Q: An arginine sits in a helix just past a short loop on the target, UPF0058 protein MJ1205 from Methanococcales, and a nanobody is modelled against that patch.

The target sequence, possibly one domain of the protein: MHKDELIQLHQLLIYLRKYIEKKYNCDNNEFKEYDELNIYPHHIHRTKAEHIYTIFLLSSIIAKILSDNGKIPRSVSNLLRVSGEKIKKEIQRKRCKIKNTNT

The starting nanobody: QVQLVESGGGLVQSGDSLRLSCTASGRTSSLSDMGWYRQAPGKRRELVADISRGGSPNYADSVKGRFTISRDNTKDTVYLQMNSLKPEDTAVYYCNANGLKLFEMYWGKGTQVTVSS

A model of the two together, with the target as the first chain:
Amino acid sequence: MHKDELIQLHQLLIYLRKYIEKKYNCDNNEFKEYDELNIYPHHIHRTKAEHIYTIFLLSSIIAKILSDNGKIPRSVSNLLRVSGEKIKKEIQRKRCKIKNTNT
Amino acid sequence: QVQLVESGGGLVQSGDSLRLSCTASGRTSSLSDMGWYRQAPGKRRELVADISRGGSPNYADSVKGRFTISRDNTKDTVYLQMNSLKPEDTAVYYCNANGLKLFEMYWGKGTQVTVSS
Repeated sequence: MHKDELIQLHQLLIYLRKYIEKKYNCDNNEFKEYDELNIYPHHIHRTKAEHIYTIFLLSSIIAKILSDNGKIPRSVSNLLRVSGEKIKKEIQRKRCKIKNTNT
Repeated sequence: QVQLVESGGGLVQSGDSLRLSCTASGRTSSLSDMGWYRQAPGKRRELVADISRGGSPNYADSVKGRFTISRDNTKDTVYLQMNSLKPEDTAVYYCNANGLKLFEMYWGKGTQVTVSS
């Protein structure tokens, strides 16, 4: 998948987040973990892997809200979370490898 | 094709305990998570607790420390022990079971729990 297609998907999920927040009165810190990353669709200089991670994380949070409201199984949110964590570990491993190679 | 039958609901006073049971029948080997949701009048159905086939429980914040979920896979039965009940726990409690297929969900008909002050 091309990076611009991932950014478009990431933007769609932001619109879905806003709909879900309104429908289910998500006034609390449901999206705090996502917001703390500071990776949004307009950050076109962030890596493809970073956008993929945020897509999985954001999707898992939305799915958790839906599952808490009995709309979908909790396993959907869990599967999305697991997929995101695999990408996160790969991002961290690449950052560590680059640092060690330069020193 | 799974049927879920709840039992154990009723009218109790604040501070009392109740134990809900839900037994699954049919193709129960295809079930993964089982659990409980509740719906009070005028409110959305909300998760109370669920438990994986392996016995890992998950609780809503509002019931942590008061409710305990457990599961007997040999009887295909899930239990909800509800202690220190409050009027806010008044709701219809629905048993839920998820299948192995993505988005496959089964529901019981619900059992009324009423907690008077």

How do they meet?

A: Every structure and effect here comes from computer prediction, not measurement. Numbering runs sequentially along each chain, not by an antibody scheme. That arginine, the target's Arg74, meets Asp50 and Asn58 of the binder's CDR2. CDR3 covers the target's Ile72, Pro73 and Val76. In the framework, Tyr37, Arg44 and Leu47 hydrogen-bond to the target backbone at Ser67, Lys23 and Asp68 respectively, while Trp107 rests against the target's Gly70.

Q: With this nanobody as the working design, what does Asn58Asp + Phe103Leu do in round one?

A: The pair is predicted to weaken binding. Asn58 lies against the target's Arg74 and Phe103 against its Ile72 and Val76, but the variant cannot be placed reliably. An acid near arginine sounds attractive and leucine stays hydrophobic, yet either change could be responsible.

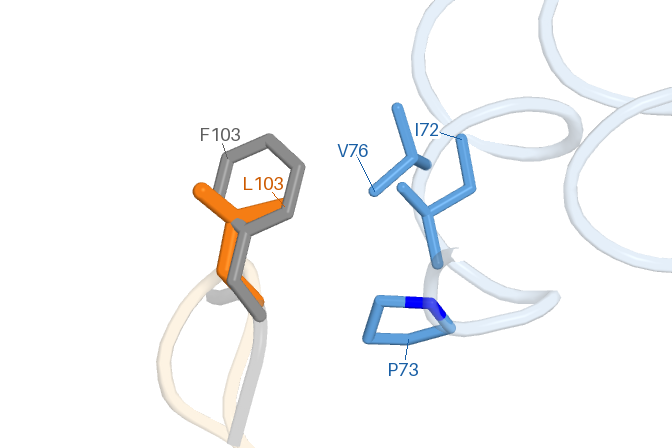
Phe103Leu near the target's Ile72, Pro73 and Val76, with the old side chain gray, the new one orange and target residues blue. Each close-up shows one of several predicted models, with close polar atoms joined by dashes; the text follows the consensus of the predictions, so the two can differ.

Q: And Asn58Thr alone?

A: It ranks lower. The contact with the target's Arg74 gives way to an uncertain placement. Threonine branches close to the backbone and may fit less well against the arginine.

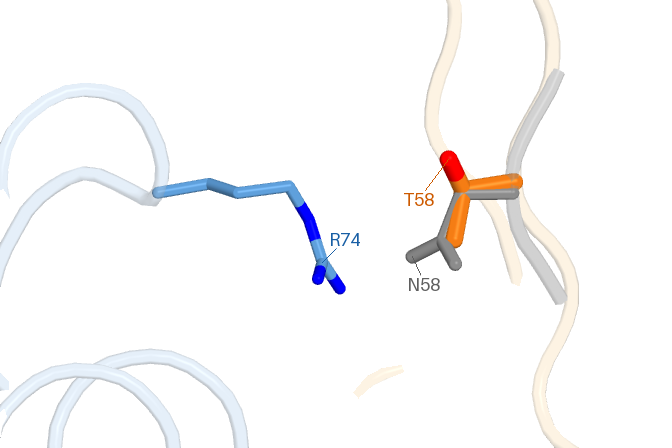
Asn58Thr beside the target's Arg74.

Q: What about Leu102Phe, in CDR3?

A: The modelled interaction stays about the same. Both side chains touch the target's Val76, so the ring appears to add little. The working design keeps leucine.

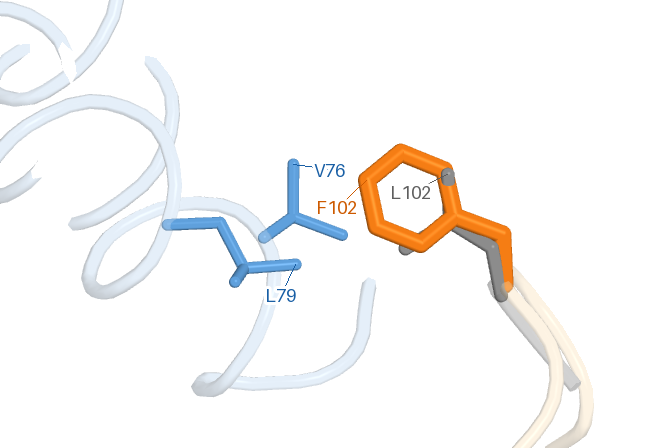
Leu102Phe with the target's Val76 and Leu79.

Q: How does Asp50Thr fare in CDR2?

A: It is predicted to diminish binding sharply. Asp50 forms a salt bridge with the target's Arg74, and with threonine no dependable pose emerges. Threonine may give up the charge pairing without offering enough contact in exchange.

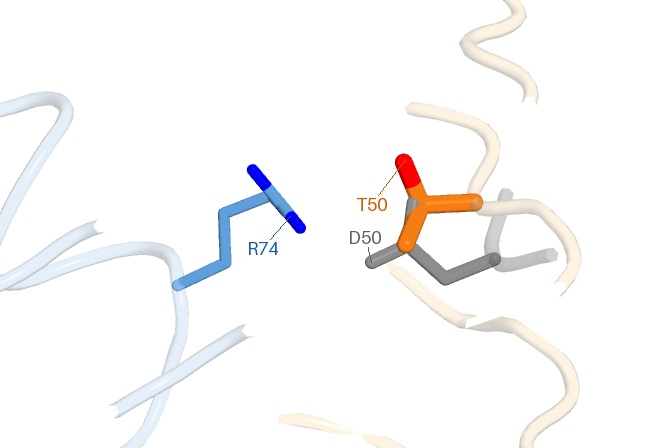
Asp50Thr next to the target's Arg74.

Q: What happens with Asn98His, in CDR3?

A: The predicted effect is strongly negative. Asn98 sits against the target's Pro73, whereas the histidine variant has no clear placement. A rigid ring may be awkward so close to the target's backbone.

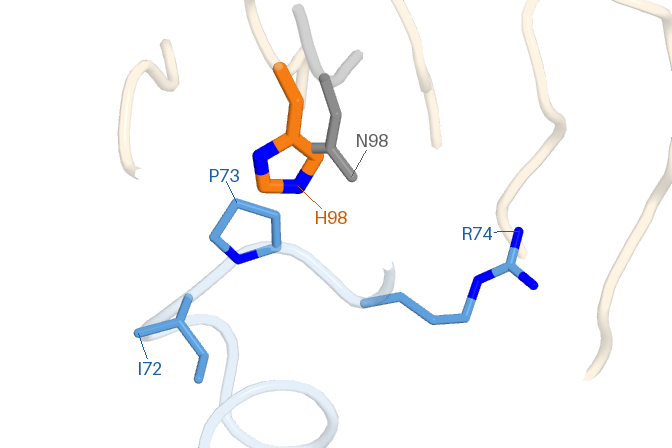
Asn98His near the target's Ile72, Pro73 and Arg74.

Q: Round six is Asp50Leu + Asn58Leu. What is the result?

A: This is predicted to strengthen binding, and it becomes the working design. The salt bridge goes, but both leucines lie against the target's Arg74. Arginine has a hydrocarbon stem and a flat head that nonpolar groups can cover, which may explain the gain. This round cannot divide the credit between them.

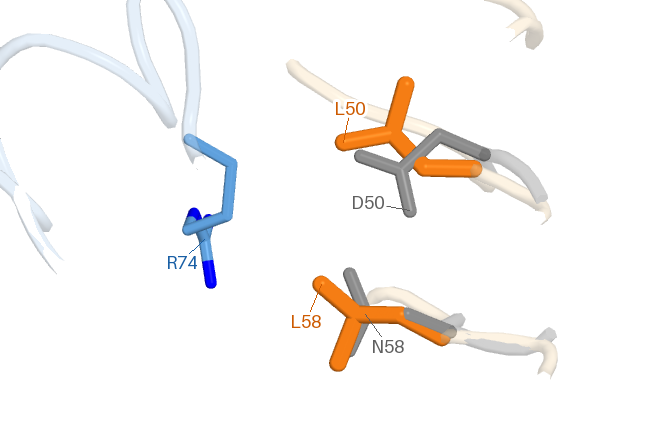
Asp50Leu + Asn58Leu around the target's Arg74.

Q: What comes of Asn98Arg + Glu104Trp, both in CDR3?

A: The modelled interaction gets much weaker. Asn98 contacts the target's Pro73 and Glu104 only grazes it; afterwards the pose is unreliable. A positive charge near the target's Arg74 or the bulk of tryptophan could be the cause.

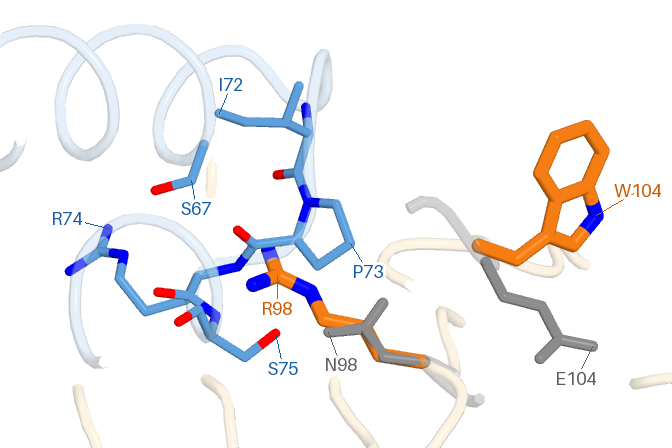
Asn98Arg + Glu104Trp laid onto the earlier design's pose, with the target's Ser67, Ile72, Pro73, Arg74 and Ser75.

Q: And Leu58Arg + Phe103Ser?

A: That variant ranks far lower, with no trustworthy placement. It swaps the leucine on the target's Arg74 for a like charge and removes the ring covering the target's Ile72 and Val76. Both are plausible costs.

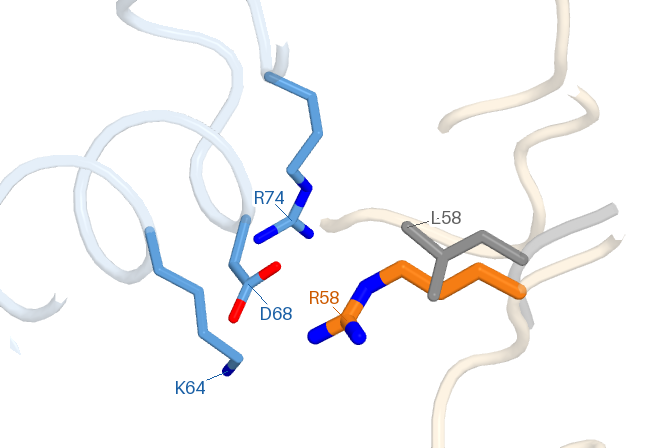
Leu58Arg with the target's Lys64, Asp68 and Arg74.

Q: What does Leu50Tyr do?

A: It is predicted to weaken binding greatly. Leucine fits against the target's Arg74, while tyrosine leaves the docking uncertain. Aromatic rings often stack with arginine, but this one may be too large or wrongly angled.

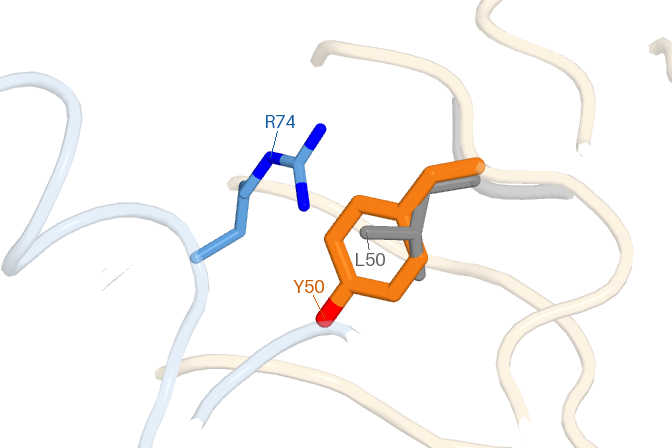
Leu50Tyr beside the target's Arg74.

Q: How about Asn98Asp + Met105Ala in CDR3?

A: The predicted effect is heavily negative, and the complex is left unresolved. Asn98 and Met105 both touch the target's Pro73, and Met105 also reaches its Ile72. Alanine would remove most of that hydrophobic cover, though the aspartate may share the blame.

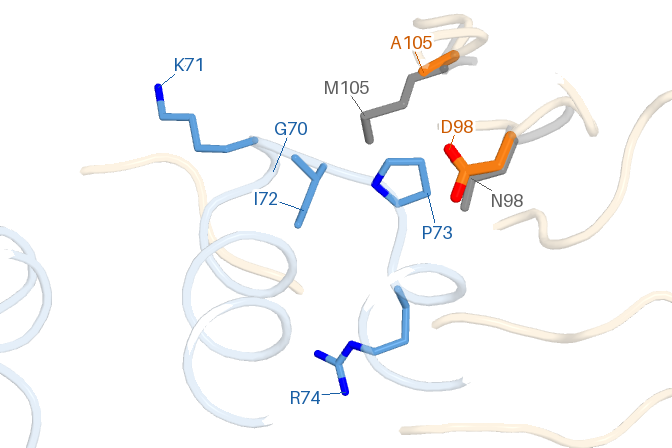
Asn98Asp + Met105Ala laid onto the earlier design's pose, with the target's Gly70, Lys71, Ile72, Pro73 and Arg74.

Q: And with Leu58Asn + Asn98Asp instead?

A: Again the variant ranks far lower. Neither the contact with the target's Arg74 nor the one with its Pro73 can be followed into a credible pose. Asp98 is common to this round and the previous one, which casts suspicion on it without isolating it.

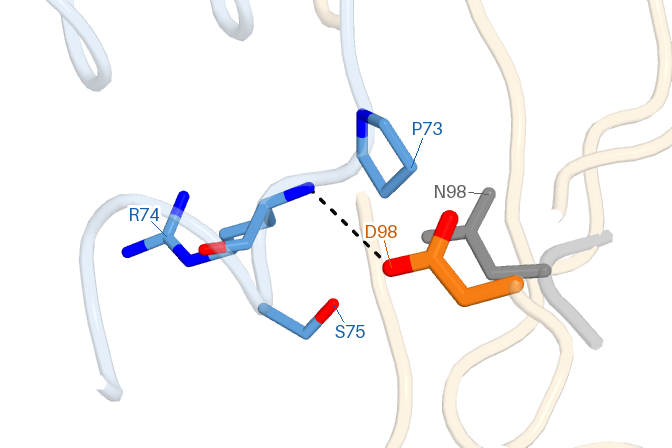
Asn98Asp near the target's Pro73, Arg74 and Ser75.

Q: Round twelve is Asn98Glu + Leu102Arg. How does it come out?

A: It is predicted to boost binding, and both changes enter the working design. Glu98 keeps the contact with the target's Pro73 and adds hydrogen bonds to the backbone of its Arg74 and Ser75, and to Ser75 itself. Backbone NH groups near the start of a helix suit a carboxylate, and glutamate reaches farther than aspartate.

Arg102 gives up leucine's contact with the target's Val76 and finds no lasting partner. The binder's Phe103 leaves the target's Ile72 and now lies on its Ser75, Val76 and Leu79. The contacts point to Glu98 as the source of the gain, but the changes come together.

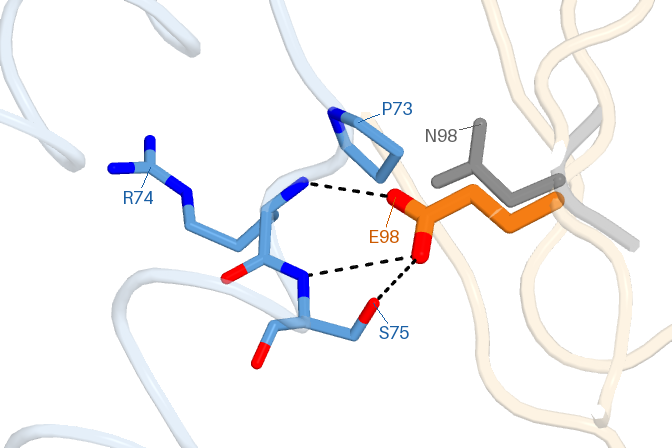
Asn98Glu with the target's Pro73, Arg74 and Ser75.

Q: What follows from Phe103Thr + Met105Glu?

A: The modelled interaction becomes far weaker, and the placement is doubtful. Phe103 covers the target's Ser75, Val76 and Leu79, and Met105 its Ile72 and Pro73. A small polar group and an acid probably suit these mostly nonpolar surfaces poorly.

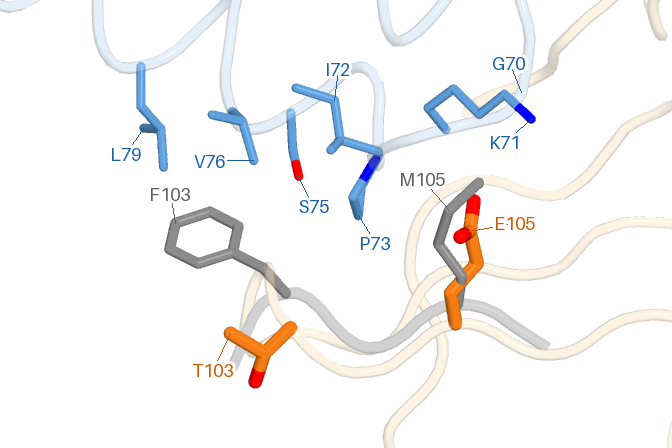
Phe103Thr + Met105Glu laid onto the earlier design's pose, with the target's Gly70, Lys71, Ile72, Pro73, Ser75, Val76 and Leu79.

Q: And Phe103Asn by itself?

A: It is predicted to diminish binding. Asparagine loses the ring's contacts with the target's Ser75, Val76 and Leu79 and merely brushes its Pro73. This single change suggests that hydrophobic cover of the helix matters.

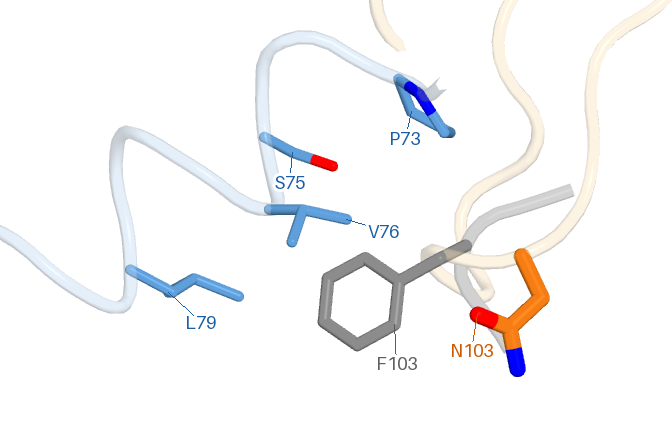
Phe103Asn with the target's Pro73, Ser75, Val76 and Leu79.

Q: What if Leu50Asp restores the starting residue?

A: The design ranks much lower. Leucine's contact with the target's Arg74 is replaced by an unsettled pose, with no clear return of the salt bridge. So leucine matters in this setting. With Leu58 and Glu98 nearby, aspartate may be too sheltered from water or too close to another acid.

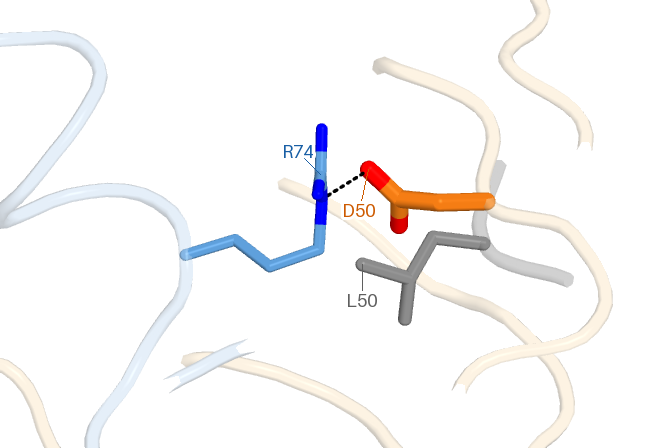
Leu50Asp next to the target's Arg74.

Q: What does Asp33Asn do, over in CDR1?

A: The predicted effect is positive, and the working design takes it on. Asp33 has no consistent target contact, and Asn33 only skims the target's Arg74, Ser75 and Asn78. Such light contacts hardly explain the gain, though removing a negative charge near the binder's Glu98 may help.

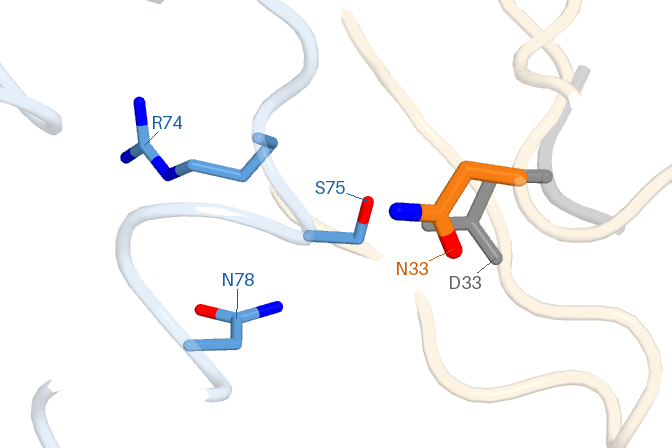
Asp33Asn near the target's Arg74, Ser75 and Asn78.

Q: How does Glu98Tyr fare?

A: It is predicted to weaken binding severely. Glu98 rests on the target's Pro73 and Arg74 and hydrogen-bonds to its Arg74 and Ser75; the tyrosine variant has no convincing pose. A bulky ring probably cannot reproduce the carboxylate's bonding.

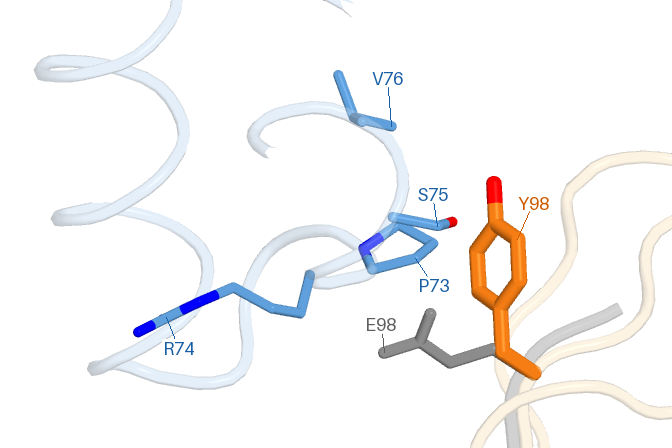
Glu98Tyr laid onto the earlier design's pose, with the target's Pro73, Arg74, Ser75 and Val76.

Q: What about Leu50Tyr on the present working design?

A: It ranks far lower here too. This time tyrosine does lie against the target's Arg74, as leucine does, so the contacts alone do not explain the drop. A poorer fit for the ring remains a possibility.

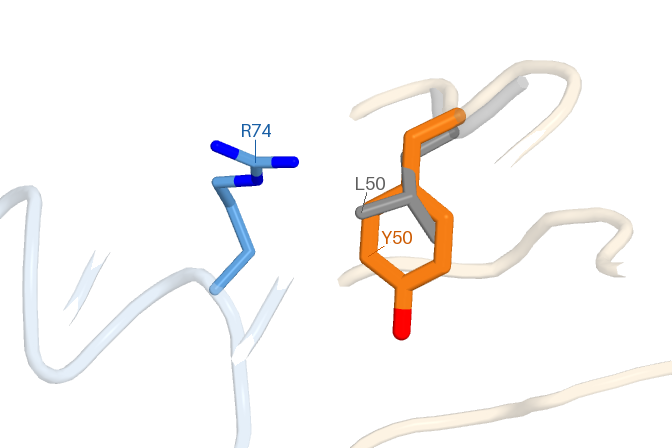
Leu50Tyr with the target's Arg74.

Q: And Leu58Gln + Phe103Arg?

A: The modelled interaction gets much weaker, with no secure placement. Glutamine replaces a nonpolar neighbor of the target's Arg74, and arginine brings charge to where the ring covers the target's Val76 and Leu79. Their separate effects are unknown.

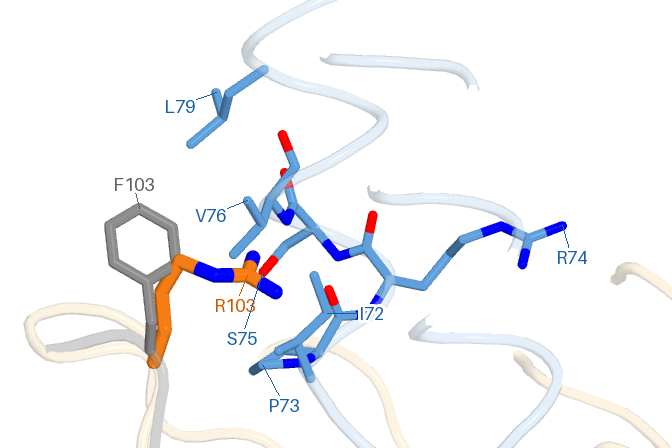
Phe103Arg laid onto the earlier design's pose, with the target's Ile72, Pro73, Arg74, Ser75, Val76 and Leu79.

Q: Which design comes out best overall?

A: The working design from round sixteen, carrying Asp33Asn + Asp50Leu + Asn58Leu + Asn98Glu + Leu102Arg. It ranks far higher than the start, and its predicted interface is moderately confident.

Its sequence: QVQLVESGGGLVQSGDSLRLSCTASGRTSSLSNMGWYRQAPGKRRELVALISRGGSPLYADSVKGRFTISRDNTKDTVYLQMNSLKPEDTAVYYCNAEGLKRFEMYWGKGTQVTVSS

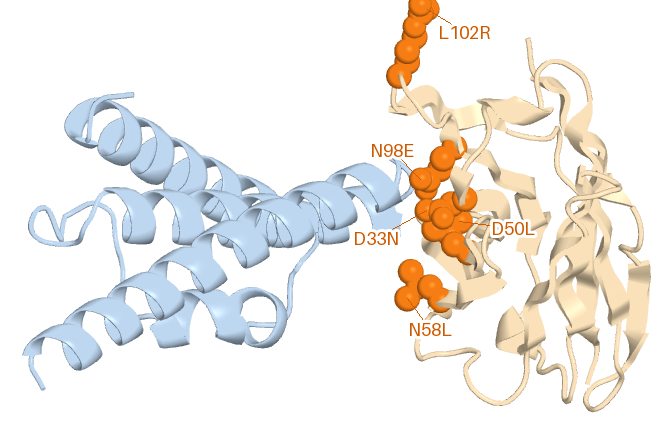
The whole final complex, with the target pale blue, the binder pale orange and side chains that differ from the start as orange spheres.

Q: So what does this target want from a binder?

A: The predictions favor leucines at binder positions 50 and 58 against the target's Arg74, with firmer evidence for 50. They favor glutamate at 98, hydrogen-bonding to the target's Arg74 backbone and Ser75, and neutral asparagine over aspartate at 33. Phenylalanine at 103 suits the target's Val76 and Leu79, and methionine at 105 appears to suit its Ile72 and Pro73, though it is never changed alone. Position 102 seems tolerant. The framework contacts from Tyr37, Arg44, Leu47 and Trp107 persist but go untested.

The predictions argue against tyrosine or threonine at 50, aspartate there once the other gains are in place, threonine at 58, rings at 98, and a small polar side chain at 103. Less certainly, since the evidence comes from paired changes, they discourage arginine at 58, 98 or 103, aspartate at 98, and a short or acidic side chain at 105.